# Side-chain swaps in a minibinder against an Imm33-like domain-containing protein

The target is an Imm33-like domain-containing protein from Bacteroidota.

Target sequence: MTWKEYEEVQKQICKENGADWQATPPDFIIGLATNLDKTPIYGVRDVRSDKTSGWYIWSGEYSAADDFYKPVCAAHLVDLFPPIVHYLGLAEGWRFIIDKDGYEDIWYEQD

Starting binder: GRRRGGGGRREEEYRREFRRRSPEFKAFRRANLFLNILEEQLEEYGTEEQKEELERIRQEAKESPWEEYPEIPEQLREMVREHPEAFPVFYEN

Every structure and every effect on binding here is a computed prediction, presumably reasonable but never measured.

## R21->D, R29->M, N32->S and E39->Q

In the starting binder, R21 lies against target Y62, R29 pairs with target D46 and rests on Y56 and Y69, and N32 touches target D66. Binder E39 has no steady partner. The mutant looks, in prediction, neither better nor worse than the start, which stays. D21 pairs with target R95 but approaches the acidic E109 and D111, while M29 keeps the aromatic packing without the salt bridge. Gains and losses may cancel.

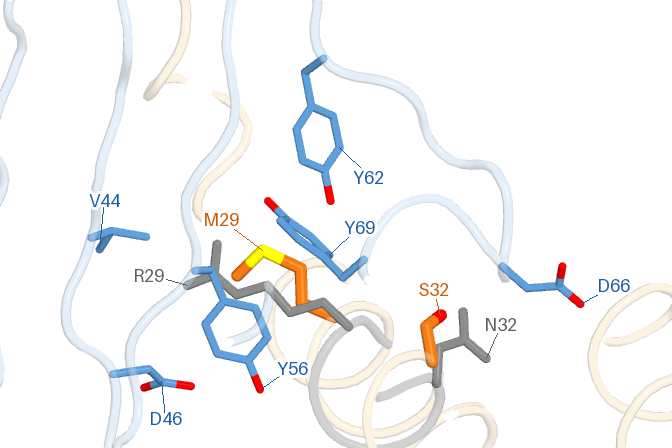
R29->M and N32->S, with old side chains gray, new ones orange, and target residues, including D46, Y56, D66 and Y69, blue. The close-ups each come from a single predicted structure, whose polar contacts are dashed; the text follows the consensus of the predictions, so the two can differ.

## G1->W, R2->L, R15->L and R29->L

Binder G1 only grazes the target, whereas R2 touches its E16 and N17 and pairs backbones with I106. Binder R15 and R29 form salt bridges to target D105 and D46. Modelling suggests poorer binding. W1 settles near target F81 and P83, L2 is nearly detached, both salt bridges go, and binder R4 loses its backbone bond to target E104. Disrupted strand pairing is a plausible cause.

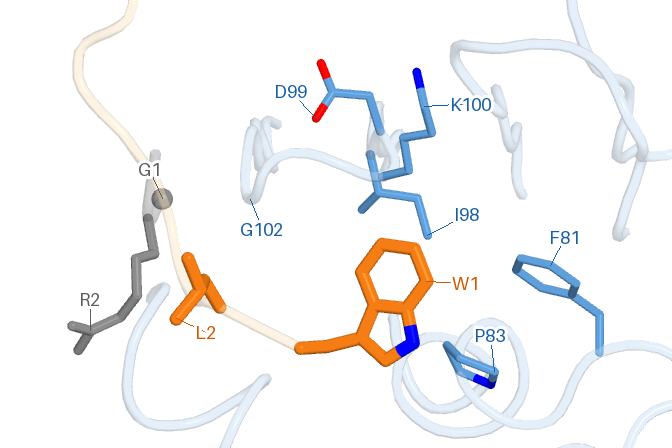
G1->W and R2->L near target F81, P83 and G102, with the old binder superposed on the new pose.

## P73->V

Binder P73 sits in helix 4 with no lasting target contact. The predicted effect of valine is favorable, and the swap is kept. V73 makes no steady contact either, so the contacts offer little explanation. Proline lacks the amide hydrogen a helix uses, and replacing it may steady the fold.

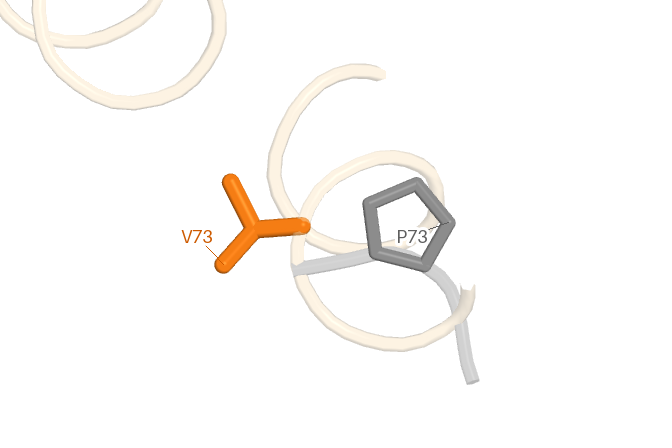
P73->V, with no target residue near enough to draw.

## F25->R, R29->F, S64->A and V89->I

Binder F25 rests on target Y62, R29 pairs with target D46, and the V89 backbone bonds to target K51. Binder S64 is unengaged. With these swaps, the computed verdict is essentially no change, and none is kept. R25 moves onto target A64, F29 covers target Y62, A64 and Y69, and I89 adds target I29. The new ring may substitute for the lost one.

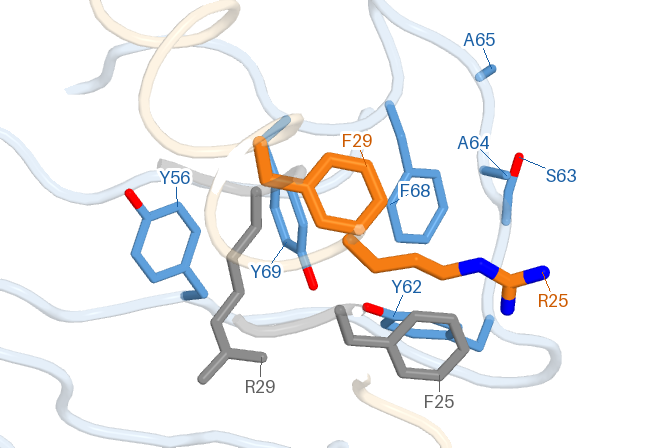
R29->F and F25->R beside target Y56, Y62, A64 and Y69.

## R29->T, L33->Y, I37->L and R58->L

Along binder helix 2, R29 and L33 share target Y56 and Y69, while L33 and I37 share target I29 and P71. Binder R58 has no regular partner. This mutant looks like a far worse binder in the model than the best design so far. The binder shifts, T29 and L37 largely let go, and Y33 retains only the tyrosines. Its ring may be too bulky to let the helix seat.

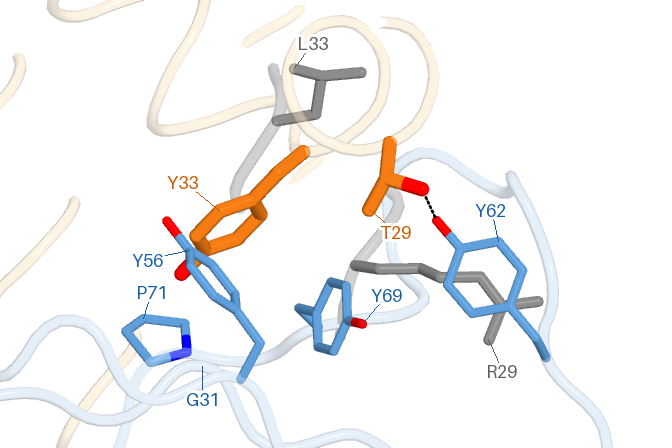
L33->Y and R29->T near target G31, Y56, Y69 and P71, with the old binder overlaid on the new pose.

## K26->H and N36->Y

Binder K26 touches target D46, and N36 hydrogen-bonds to the backbone of target Y69. The calculation suggests much poorer binding. No reliable complex emerges, so there are no new contacts to read. Tyrosine probably cannot reproduce the small amide's close approach, though either swap could be responsible.

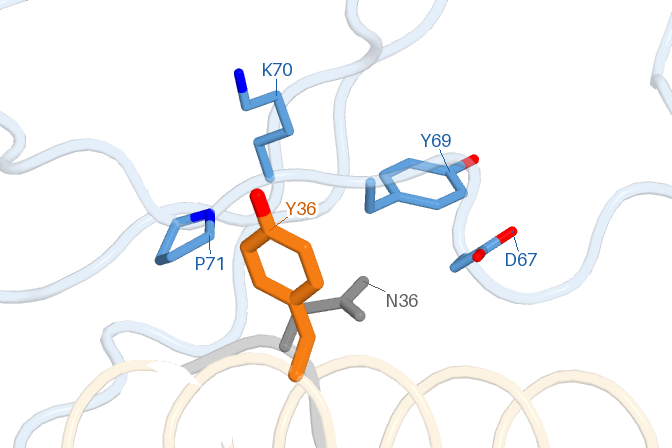
N36->Y beside target D67, Y69, K70 and P71.

## Y14->M and L33->F

Y14, in binder helix 1, lies among target P40, I97 and Y103 and hydrogen-bonds to D99. Binder L33 fills the patch around target G31, Y56 and Y69. The predicted effect is strongly unfavorable, and the binder cannot be placed with confidence. Losing the tyrosine and crowding the leucine site could both contribute.

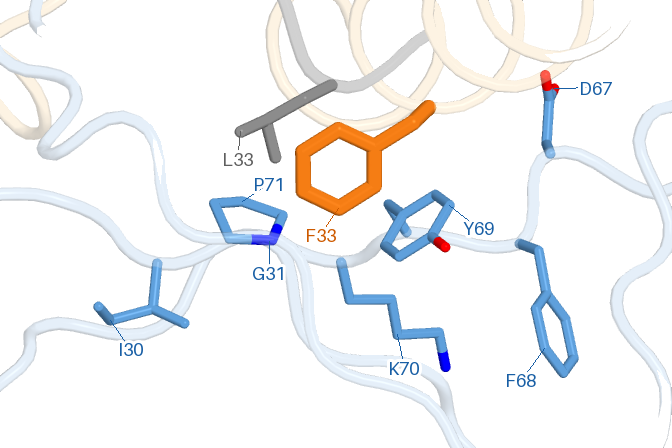
L33->F near target G31, Y69 and P71, with the mutant laid onto the earlier pose.

## L33->F and V89->T

Here the swap at binder L33, over target Y56 and Y69, accompanies one at V89, whose backbone bonds to target K51. The computed verdict is severe impairment, again without a trustworthy pose. Threonine can offer the same backbone bond, so suspicion falls on the size of phenylalanine.

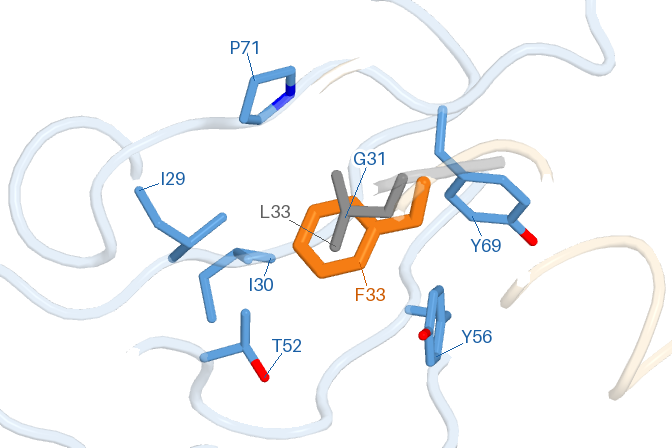
L33->F among target I29, G31, Y56, Y69 and P71.

## E17->W and R20->F

In binder helix 1, E17 leans on target Y42 and R20 has no steady partner. The mutant is predicted to bind about as well as the best design so far, which stands. W17 keeps target Y42 and adds E61, while F20 finds nothing. These positions are probably too exposed to reward large rings.

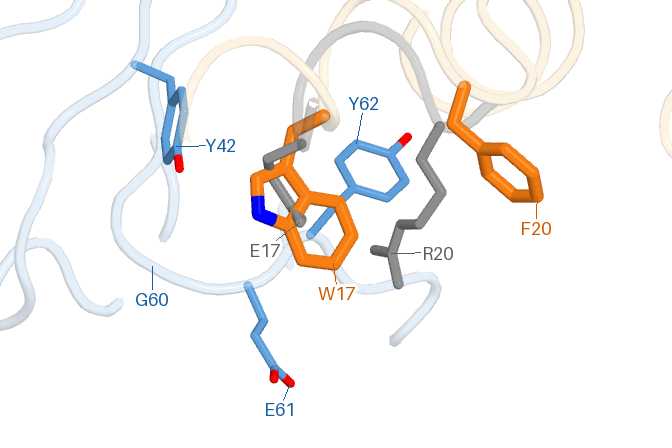
E17->W and R20->F near target Y42, E61 and Y62.

## R15->F and L33->D

Binder R15 pairs with target D105 and lies on W107, while L33 occupies the patch by target Y56 and Y69. Modelling suggests far weaker binding and gives no dependable arrangement. Burying a carboxylate in that nonpolar patch is probably costly, and phenylalanine cannot replace the salt bridge.

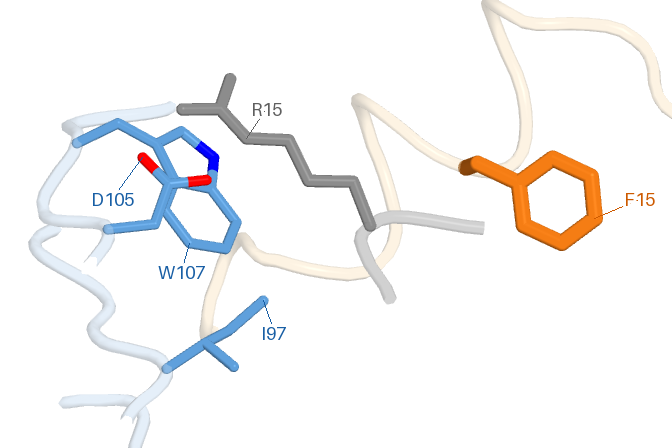
R15->F near target I97, D105 and W107, with the mutant superposed on the earlier pose.

## R10->K, R20->K, F28->A and K62->R

Binder R10 pairs with target D99 and touches Y103, F28 rests on target A64, and binder R20 and K62 are unengaged. The prediction is favorable, and all four swaps carry forward. K10 now reaches target D101 as well as D99, K20 hydrogen-bonds with target Y62, and R62 pairs with target D66, while A28 loses contact. Better-placed positive charges may explain the gain, but no swap is tested alone.

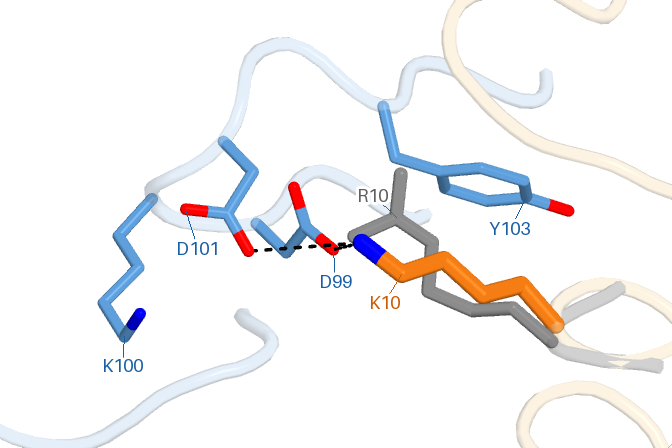
R10->K beside target D99, D101 and Y103.

## E40->N

E40, in binder helix 2, rests on target P71. With asparagine, the predicted verdict is no real change, so glutamate stays. N40 only brushes target P71, but binder N36 now packs there, perhaps making up for a minor contact.

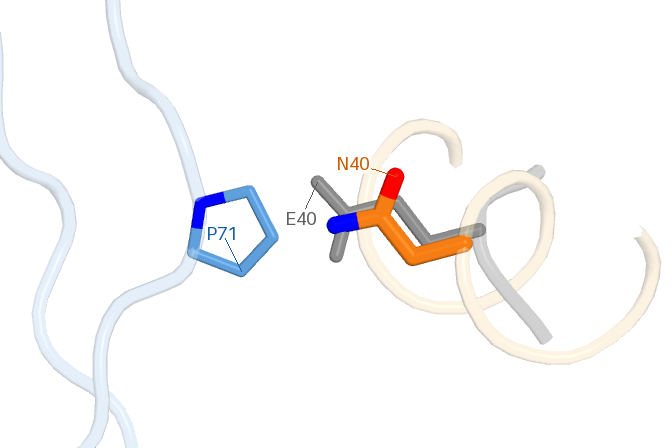
E40->N next to target P71.

## F18->I, R29->P, N36->H and E92->A

Binder F18 nests among target Y42, V44, W58, R95, I97 and W107. R29 pairs with target D46, N36 bonds to the target backbone at D66 and Y69, and E92 skims target K51. In the model, this looks like a much worse binder than the best design so far. I18 loses target I97, P29 the salt bridge, and H36 the hydrogen bonds. Proline may also distort helix 2, so the blame cannot be assigned.

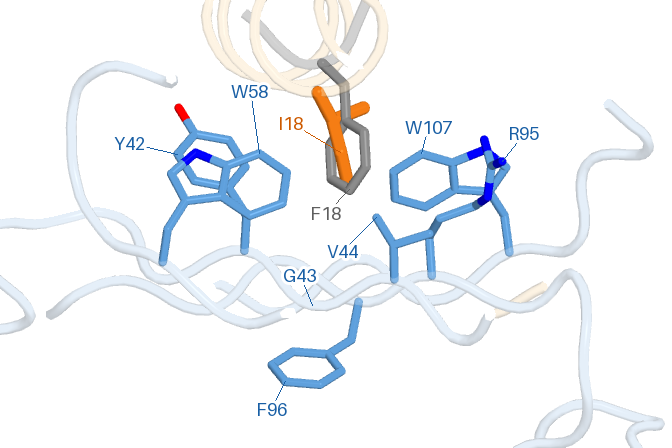
F18->I among target Y42, V44, W58, R95 and W107.

## L33->V

Binder L33 touches target G31, Y56, Y69 and P71. Modelling valine there suggests poorer binding. V33 keeps the tyrosines but falls short of target G31 and P71. This swap stands alone, so the position itself matters, probably because leucine reaches farther and suits a helix better.

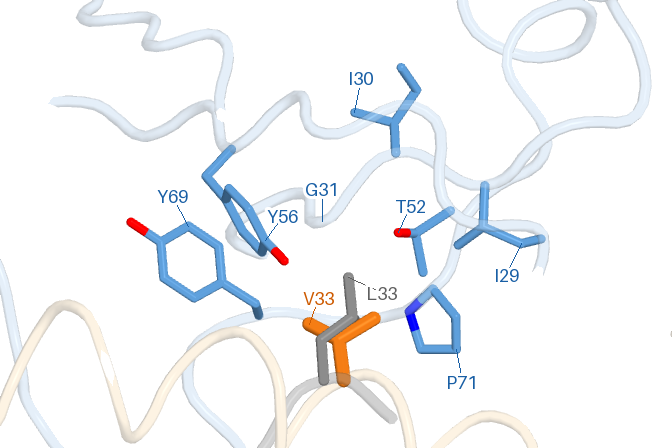
L33->V among target G31, Y56, Y69 and P71.

## R21->D and I37->T

Binder R21 lies on target Y62, and I37 on target I29 and P71. The computed effect is favorable, and both swaps are kept. D21 hydrogen-bonds to target Y62 and pairs with R95, while T37 retains only target P71. The new charge pair is a tempting explanation, but R21->D brought no net gain in the first mutant, so context or T37 may matter too.

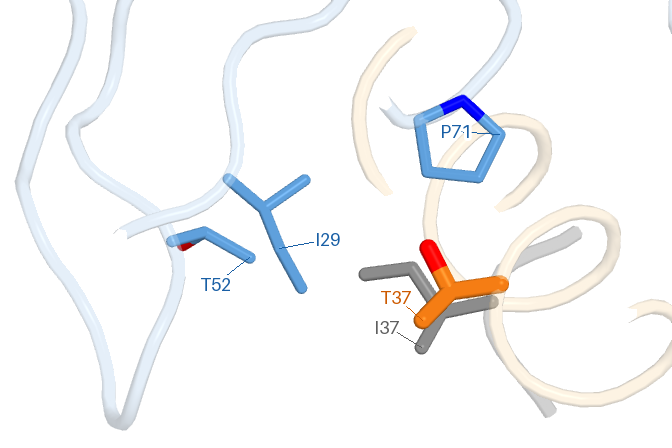
I37->T beside target I29, T52 and P71.

## Y14->L, D21->E, R29->G and E40->D

Binder Y14 bonds to target D99 and Y42, D21 to target Y62 and R95, and R29 to target D46 and Y62, while E40 touches target P71. With these swaps, the predicted verdict is heavy impairment. L14 keeps nonpolar packing without the hydrogen bonds, E21 holds only target R95, and G29 and D40 hardly reach the target. The losses probably add up, and glycine may loosen helix 2.

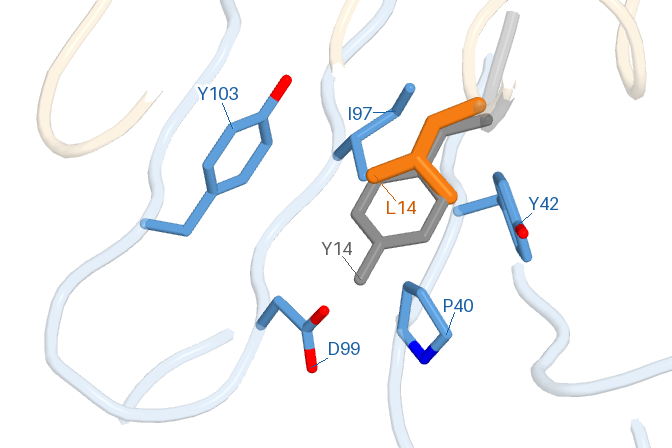
Y14->L among target P40, Y42, I97, D99 and Y103.

## R2->L, F18->K, L33->H and E92->A

Binder R2 pairs with target E16 and E104, F18 and L33 fill the sites at target W58 and Y56, and E92 has a backbone hydrogen bond with target K51. The mutant is predicted to bind far worse than the best design so far, and it finds no convincing pose. Putting charged or polar groups into both hydrophobic sites is the likeliest trouble.

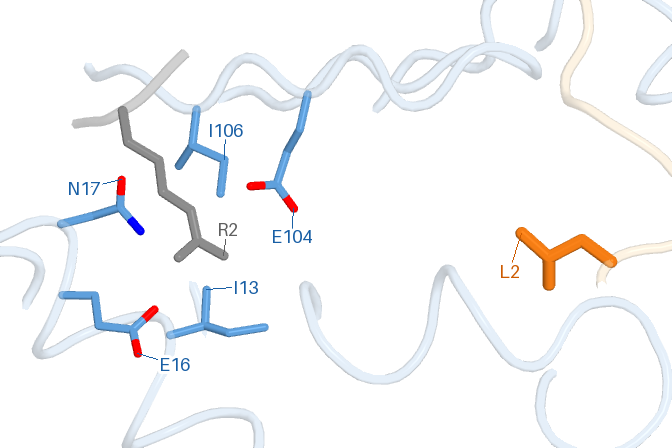
R2->L near target E16, N17, E104 and I106, with the mutant overlaid on the earlier pose.

## R3->E, Y14->E, L33->V and R62->K

Binder R3 lies on target Y103 and D105, Y14 bonds to target D99, L33 spans the patch from target G31 to P71, and R62 pairs with target D66. The calculation suggests much weaker binding. Neither glutamate holds a contact, the strand's backbone bonds to target E104 and I106 vanish, and V33 covers less, although K62 keeps its salt bridge. The acidic target surface probably repels the new carboxylates, compounding the cost of valine.

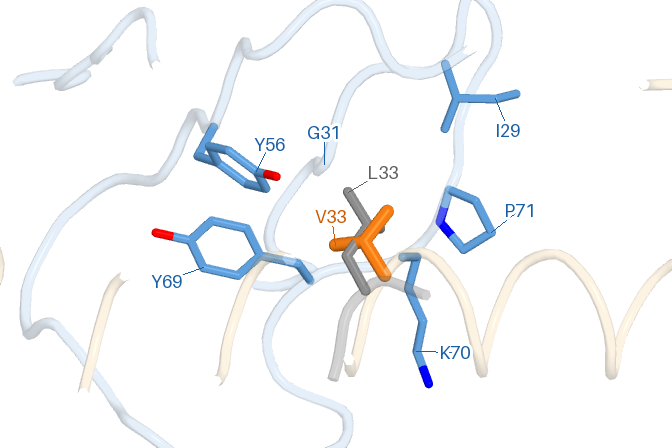
L33->V beside target G31, Y56, Y69, K70 and P71.

## T37->M

Binder T37 touches only target P71. Methionine has no appreciable predicted effect, so threonine stays. M37 adds target I29 and T52, while binder L33 loses target K70. Extra nonpolar contact here apparently buys little.

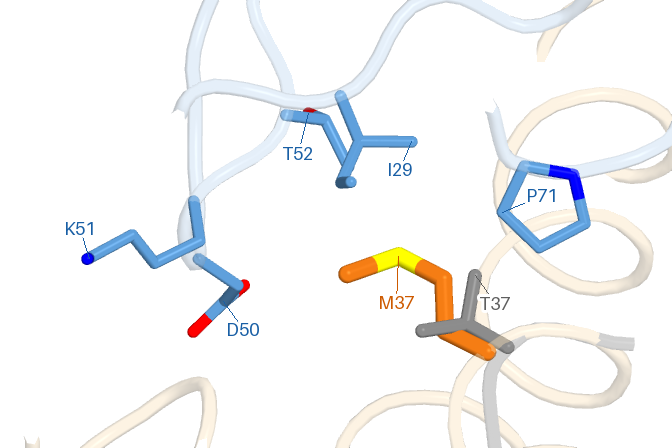
T37->M near target I29, T52 and P71.

## The final design and what the target wants

The best design overall carries R10->K, R20->K, R21->D, F28->A, I37->T, K62->R and P73->V. It is predicted to bind far better than the start, with a confidently modelled interface.

Final binder: GRRRGGGGRKEEEYRREFRKDSPEFKAARRANLFLNTLEEQLEEYGTEEQKEELERIRQEARESPWEEYPEIVEQLREMVREHPEAFPVFYEN

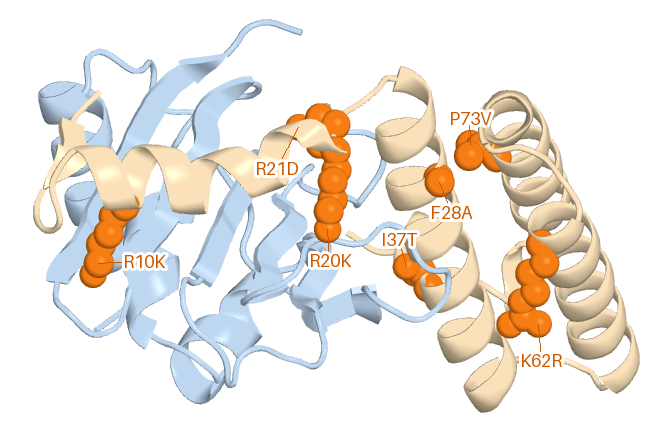
The final complex, with the target pale blue, the binder pale orange, and side chains that differ from the start as orange spheres.

The predictions favor an interface built on binder Y14, F18 and L33. The case is clearest for leucine at 33, over target Y56 and Y69: valine alone hurts, and every mutant with an aromatic or polar residue there fares far worse. Tyrosine at 14 combines packing with a hydrogen bond to target D99, and phenylalanine at 18 fills the site by target W58 and W107, though both are only swapped alongside other residues.

Around these anchors, the favored designs keep binder R2 to R4 paired with the target strand at E104 and I106, and binder N36 bonded to the target backbone. Basic side chains at binder positions 2, 10, 15 and 62 meet target carboxylates, while aspartate at 21 meets target R95. Valine is preferred to proline at binder position 73, away from the interface.

Binder positions 17, 20, 37 and 40 allow some variety, and 29 appears to tolerate methionine or phenylalanine. The predictions argue against disturbing the anchors or the strand, placing acids opposite target D99 and D105, and, less certainly, putting proline or glycine into helix 2.